Side-chain swaps in a nanobody against a Kingella GIY-YIG protein

The target was a GIY-YIG nuclease superfamily protein from Kingella negevensis, possibly a single domain of it.

Target sequence: MWSVYLILCDDETLYCGITNNAPMRLIAHQSGKGARYTRMRGVKQMREIVSQLANRSEASKWEWTIKQMTRQEKWAFWESGVVAHTETPNK

Starting nanobody, numbered sequentially along the chain: EVQLVESGGGLVQAGGSLRLFCAASGFTSSGHFAAWLRQAPGKRREWVALINPGGDTASADSVKDRFTISRDNAKNTVSLQMNSLKPEDTAIYFCARRYNSSRLLWGQGTQVTVSS

Backbone model:
Amino acid sequence: MWSVYLILCDDETLYCGITNNAPMRLIAHQSGKGARYTRMRGVKQMREIVSQLANRSEASKWEWTIKQMTRQEKWAFWESGVVAHTETPNK
Amino acid sequence: EVQLVESGGGLVQAGGSLRLFCAASGFTSSGHFAAWLRQAPGKRREWVALINPGGDTASADSVKDRFTISRDNAKNTVSLQMNSLKPEDTAIYFCARRYNSSRLLWGQGTQVTVSS
């Protein structure tokens, strides 16, 4: 199962990514091997915000949507602390 | 003028249903992202449901299978169908929609009160 996550960086910015293994992805970011953005800005905390995504393609669609958000928009989702679960599409 | 108006809130007994509407006027969003959030007294604002430009949806676990977000692009509206309402769902509900590349618009909110 895939998820979309946010990382709160040391400079209070929010980085958005996707993963199918959140614990390992957090370790990669903490060690500087996750992304240039988080390596340059530090990693305070990671939260999954959308989960139960069936595959990488679905996660990428949500990642694109979240990446189009401003900091204020991402911050609203960060502050809620609630993880979304995807709904089964109506066939 | 630019307006975002939520409606459909009210008082309902537990187990009941409400449908919220979010109408936008005065702007045409190039993106189709929309969300519903809520804030109960003394609590942080929490997101409730999302719909992305492709029409895929997601919802908070606490409302899963009870609330459904949908939209009508022709009318530039977004809706939230709320079924099996619980007293815990009592809150002010806000619609958020993209206005331009730099900000998300929030309406004034609509009160939903669920009595036991």

All structures, and all gains or losses in binding, were computed rather than measured.

Round 1. The swaps were I51L/S102G/L104W, and the predicted hold on the target was looser. Binder I51 in CDR2 and S102 in CDR3 had only grazed target W62 and T70, respectively, whereas L104 in CDR3 had rested against target E73 and hydrogen-bonded to it through its backbone. Tryptophan may have been too bulky there, but the variant could not be placed reliably and no single swap could be blamed.

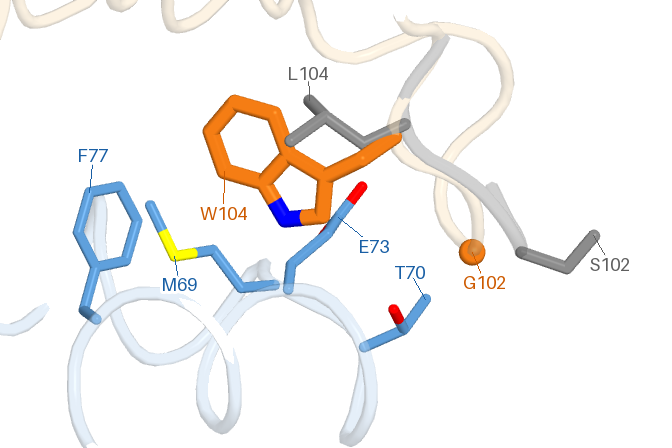
L104W and S102G overlaid on the parent pose near target M69, T70, E73 and F77, with old side chains gray, new ones orange and target residues blue. In every panel, a dashed line is a polar contact in that particular model; some don't hold up in repeat predictions, and the text doesn't count them.

Round 2. Computation placed R98N below the parent sequence. Binder R98, in CDR3, had formed a salt bridge with target E73 and a hydrogen bond to the backbone of target Q68. Asparagine is shorter and uncharged, so it probably could not replace these links, although its own contacts were uncertain.

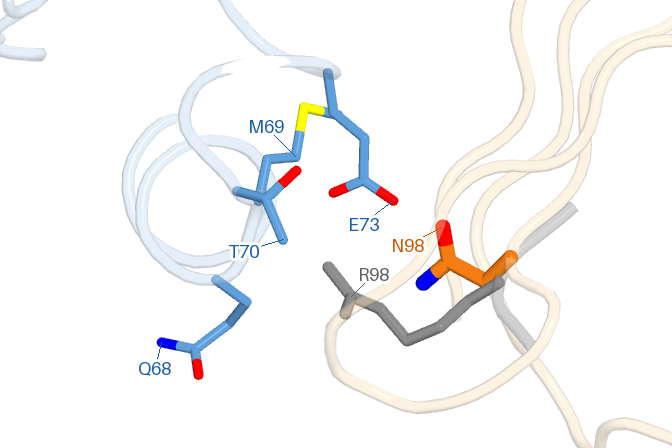
R98N with target Q68, M69, T70 and E73.

Round 3. In the F33I/S59H/L104K variant, the modelled hold on the target was much weaker. Binder F33, in CDR1, had covered target T65 and M69, while S59, in CDR2, had paired backbones with target H85 and hydrogen-bonded to E87. Removing the aromatic ring or putting a charge at binder 104 could have disturbed packing, but no dependable pose emerged to separate the effects.

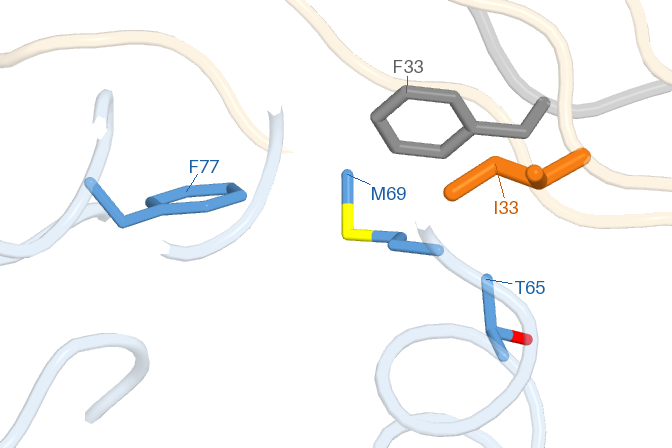
F33I with target T65, M69 and F77.

Round 4. As for P53I/T57E/S59T, all in CDR2, the binder was predicted to bind far better, and this variant became the parent sequence. The pose shifted. The backbone partner of binder 57 moved from target E87 to T86, and that of binder 59 from target H85 to A84. Binder E57 also hydrogen-bonded to target T88, and T59 to target T86, while I53 only brushed target K61 and T65.

Elsewhere, binder R44 gained a salt bridge with target E79, L50 reached target V83, and N52 bonded to the backbone of target K61. Binder E46 and D61 lost their packing with target V82 and H85, respectively. The new alignment of the paired backbones may have seated the whole interface better, but the credit belonged to the swaps jointly.

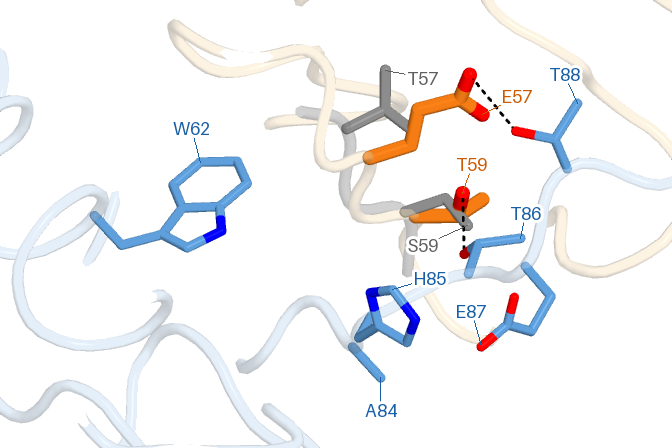
T57E and S59T with target W62 and A84 through T88.

Round 5. Predicted binding after N52W/D56R/T59Y was far worse than that of the parent sequence. Binder N52 had lain against target W62 and hydrogen-bonded to T65 and the K61 backbone. Binder D56 had bonded to target W62 and H85, despite sitting near the like charge of E58. Arginine could in principle have relieved that repulsion, but all three CDR2 side chains grew and may have crowded the site. No trustworthy pose was obtained.

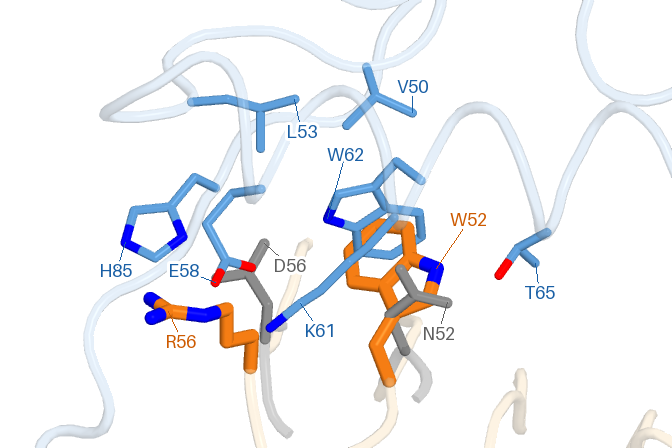
N52W and D56R overlaid on the parent pose near target E58, K61, W62, T65 and H85.

Round 6. With T59H, the complex was predicted to be more stable, and the swap was kept in the parent sequence. Binder H59 paired backbones with target V83, replacing the threonine's bonds to A84 and T86. In the framework, binder E46 gained a hydrogen bond to target S80, and W47 one to the backbone of target E73. Binder L50 moved from target V83 to V82, while F33 lost its packing and D56 its hydrogen bond with target W62.

Because the new bond at 59 used the backbone, histidine probably helped indirectly, by favoring a further shift along the target strand. Its presence in round 3, with other swaps and a different parent, showed how a combination could hide a useful residue.

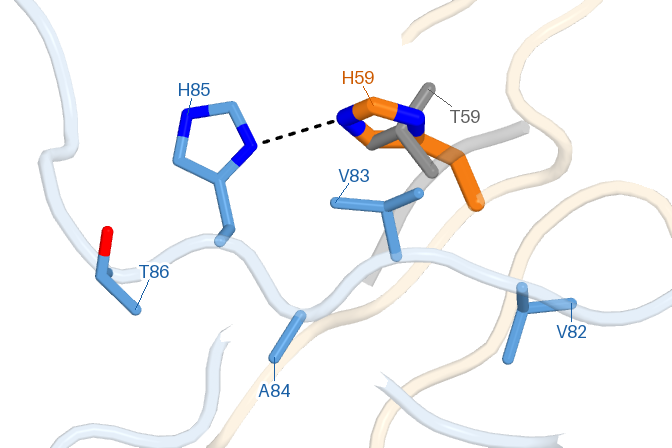
T59H with target V82 through T86.

Round 7. The swaps were N52R/I53V/S101T, and the computed hold was much looser. Binder I53 had been peripheral, as had S101 in CDR3, which skimmed target W64 and Q68. Suspicion therefore fell on binder 52, where a long, charged arginine seemed unlikely to reproduce asparagine's close hydrogen bonds. The variant's placement was too uncertain to confirm this.

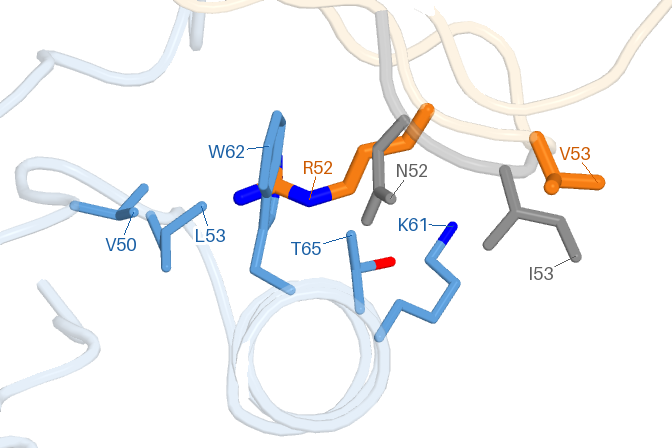
N52R and I53V overlaid on the parent pose near target K61, W62 and T65.

Round 8. Modelling ranked D56N/A58R/R98L far below the parent sequence. Binder D56 had lain against target W62, A58 in CDR2 had fitted against W62 and V82, and R98 by now bonded to the backbone of target T65. Leucine has no side-chain donor for that bond, and arginine at 58 probably lacked room. With no credible pose, any benefit from neutralizing binder D56 remained unknown.

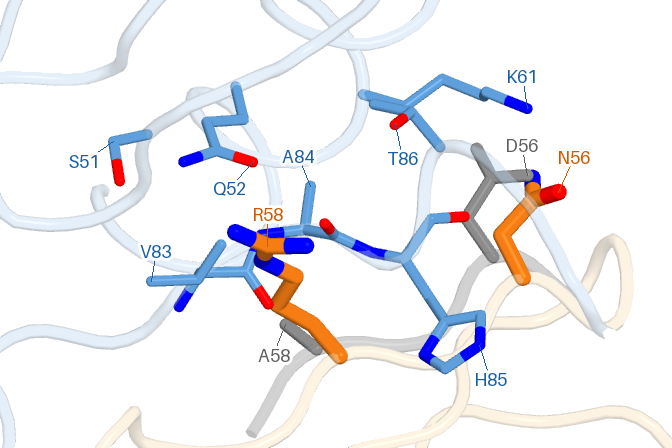
A58R and D56N overlaid on the parent pose near target K61 and V83 through T86.

Round 9. In the N52W variant, the predicted hold was much weaker. This isolated a swap from round 5 and showed that it sufficed to leave the binding mode unresolved. An indole ring might have stacked on target W62, but it probably could not fit while preserving the bonds to target K61 and T65.

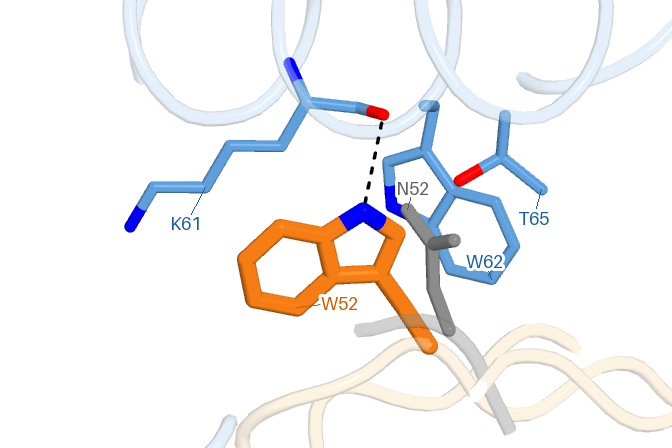
N52W with target K61, W62 and T65.

Round 10. As for F33Y/N52I/L104E, the binder was expected to bind far worse. Isoleucine removed the polar amide at binder 52, and tyrosine added a hydroxyl to the ring facing target T65 and M69. Binder L104, which had been lying against target M69 and E73, became an acid beside an acid. Each was a plausible liability, but the model settled on no clear pose.

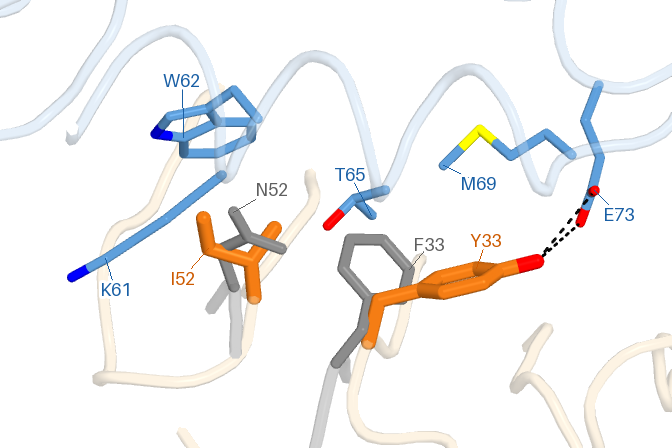
F33Y and N52I with target K61, W62, T65, M69 and E73.

Round 11. Computed binding after I53E was far poorer than that of the parent sequence. Binder I53 had lightly touched target K61 and T65; the glutamate grazed W64 and T65 and formed no salt bridge with K61. Neighboring binder N52 lost its hydrogen bonds to target K61 and T65, and binder E46 lost its bond to target S80. A residue with little direct contact thus appeared to influence how the loop sat.

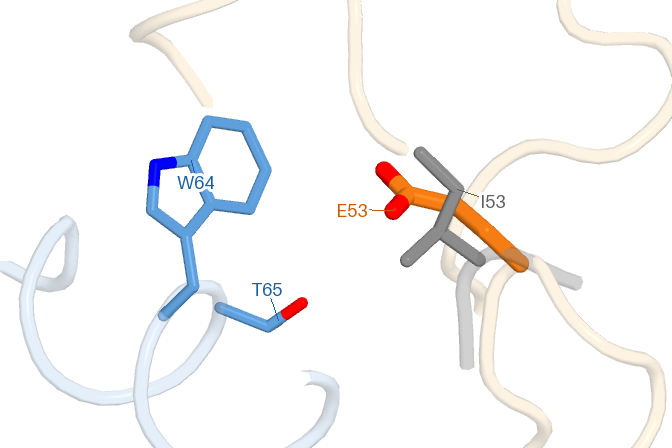
I53E with target W64 and T65.

Round 12. With L50R/N52K/H59D, the complex was predicted to be far less stable. Binder L50, in CDR2, had nestled against target W62, F77 and V82, a nonpolar patch ill suited to a charge. The other swaps also introduced charges, at positions bonded to the target's helix and strand. No reliable pose distinguished their contributions.

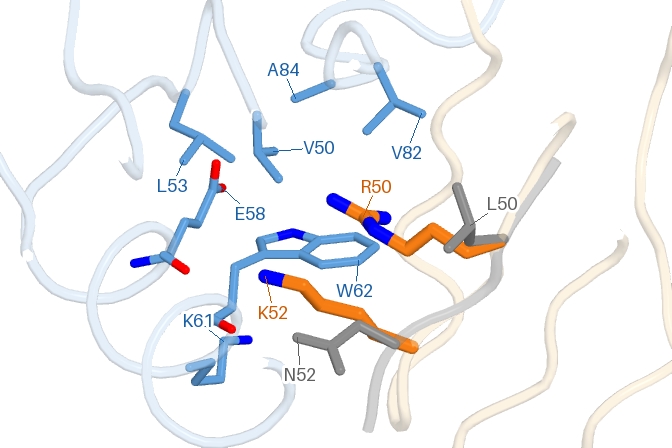
N52K and L50R overlaid on the parent pose near target E58, K61, W62 and V82.

Round 13. The swap was L50F, and the modelled hold was much looser. Phenylalanine kept the position hydrophobic, yet the binder could no longer be positioned with confidence. The patch formed by target W62, F77 and V82 apparently required leucine's shape as well as its nonpolar character.

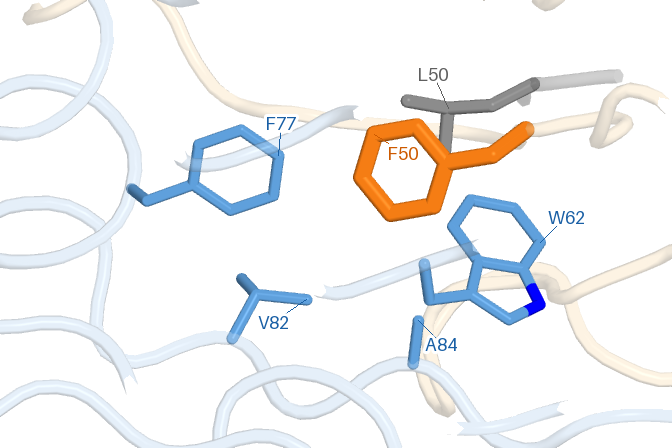
L50F with target W62, F77, V82 and A84.

Round 14. Prediction put L50P/N52Y/R98K well below the parent sequence. Proline at binder 50 would offer less packing and constrain the backbone, tyrosine at 52 added bulk, and lysine at 98 kept the charge without arginine's reach toward target T65. These explanations remained tentative, since the complex was poorly defined.

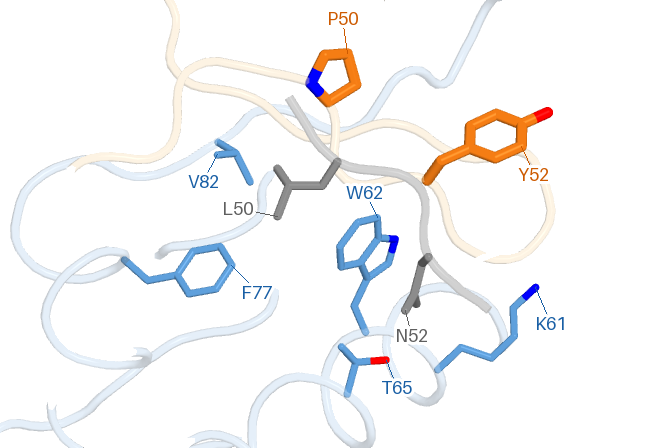
L50P and N52Y overlaid on the parent pose near target K61, W62, T65, F77 and V82.

Round 15. In the L104K variant, the hold was predicted to be much weaker. Lysine might have paired with target E73, but no convincing pose resulted. Leucine's nonpolar fit against target M69 and the stem of E73 seemed to matter more than charge, consistent with the earlier tryptophan and glutamate variants.

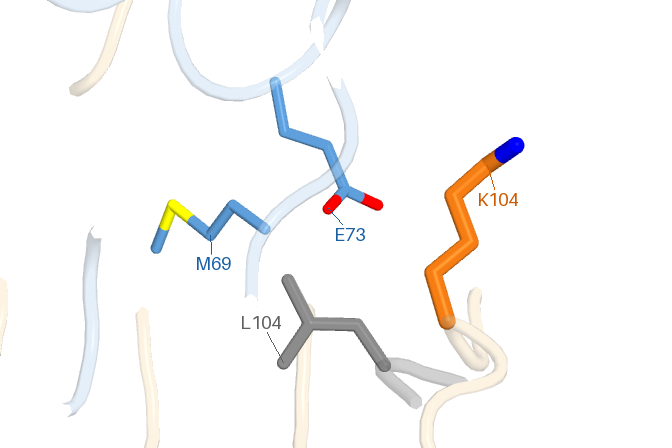
L104K with target M69 and E73.

Round 16. As for E57G, the binder was computed to bind far worse. Binder E57 had paired backbones with target H85, which glycine could also do, so that contact alone did not explain the result. Added flexibility may have destabilized the pairing, though the variant's pose was uncertain.

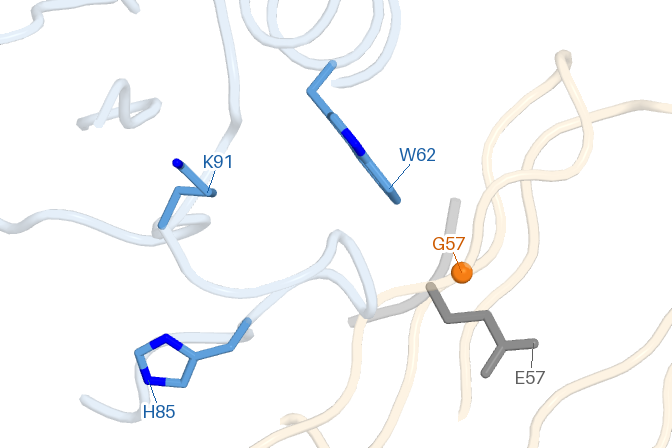
E57G with target W62, H85 and K91.

Round 17. Expected binding after L50I/N52W/H59I was far worse than that of the parent sequence. N52W alone had already produced such a drop. The isoleucines therefore could not be judged, either against the target's nonpolar patch or beside target V83, and no firm pose was found.

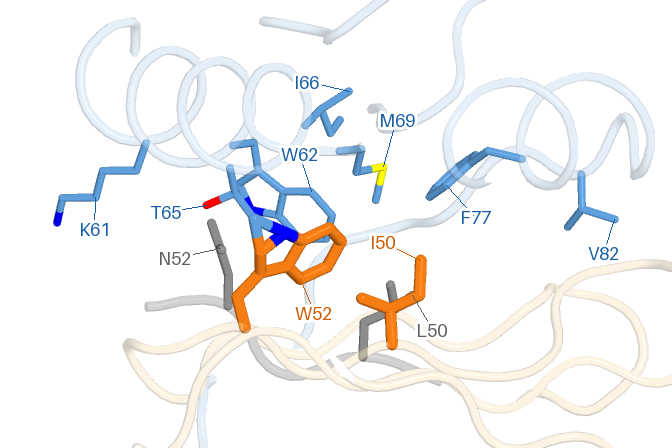
N52W and L50I with target K61, W62, T65, F77 and V82.

Round 18. With A58V, the modelled complex was far less stable. Binder A58 had sat against target W62 and V82, between the backbone-paired binder residues 57 and 59. The variant gave no dependable pose, suggesting that even valine's modest extra bulk could push the paired strands apart.

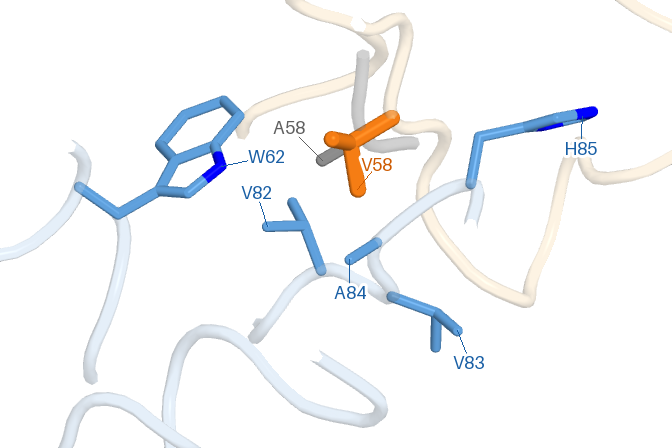
A58V overlaid on the parent pose near target W62 and V82 through H85.

The best design came from round 6 and differed from the start by P53I/T57E/S59H. It had a confidently modelled interface and was predicted to bind far better than the starting nanobody.

Final sequence: EVQLVESGGGLVQAGGSLRLFCAASGFTSSGHFAAWLRQAPGKRREWVALINIGGDEAHADSVKDRFTISRDNAKNTVSLQMNSLKPEDTAIYFCARRYNSSRLLWGQGTQVTVSS

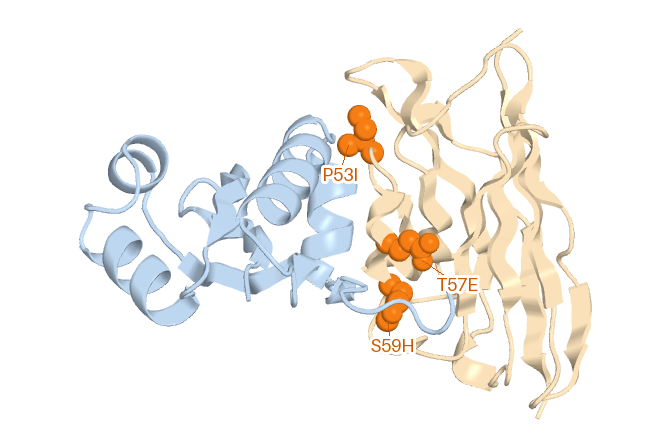
The whole final complex, with the target pale blue, the binder pale orange and side chains that differ from the start as orange spheres.

The predictions favored a binder that paired its CDR2 backbone with target V83 and H85 while covering the adjacent helical surface. That meant histidine at binder 59, a small alanine at 58, and glutamate over glycine at 57. Binder 50 favored leucine against target W62, F77 and V82, and 52 a compact amide bonding to K61 and T65, with isoleucine preferred to glutamate at 53.

Around target T65, M69 and E73, the favored design kept binder F33 and L104 for packing and R98 as a long hydrogen-bond donor. Framework residues W47 and W106 added aromatic contact, while R44 and E46 engaged target E79 and S80, although none of these was varied. The predictions argued against extra bulk at binder 50, 52 or 58, glycine at 57, and charges introduced at 53 or 104, even when an opposite target charge lay nearby.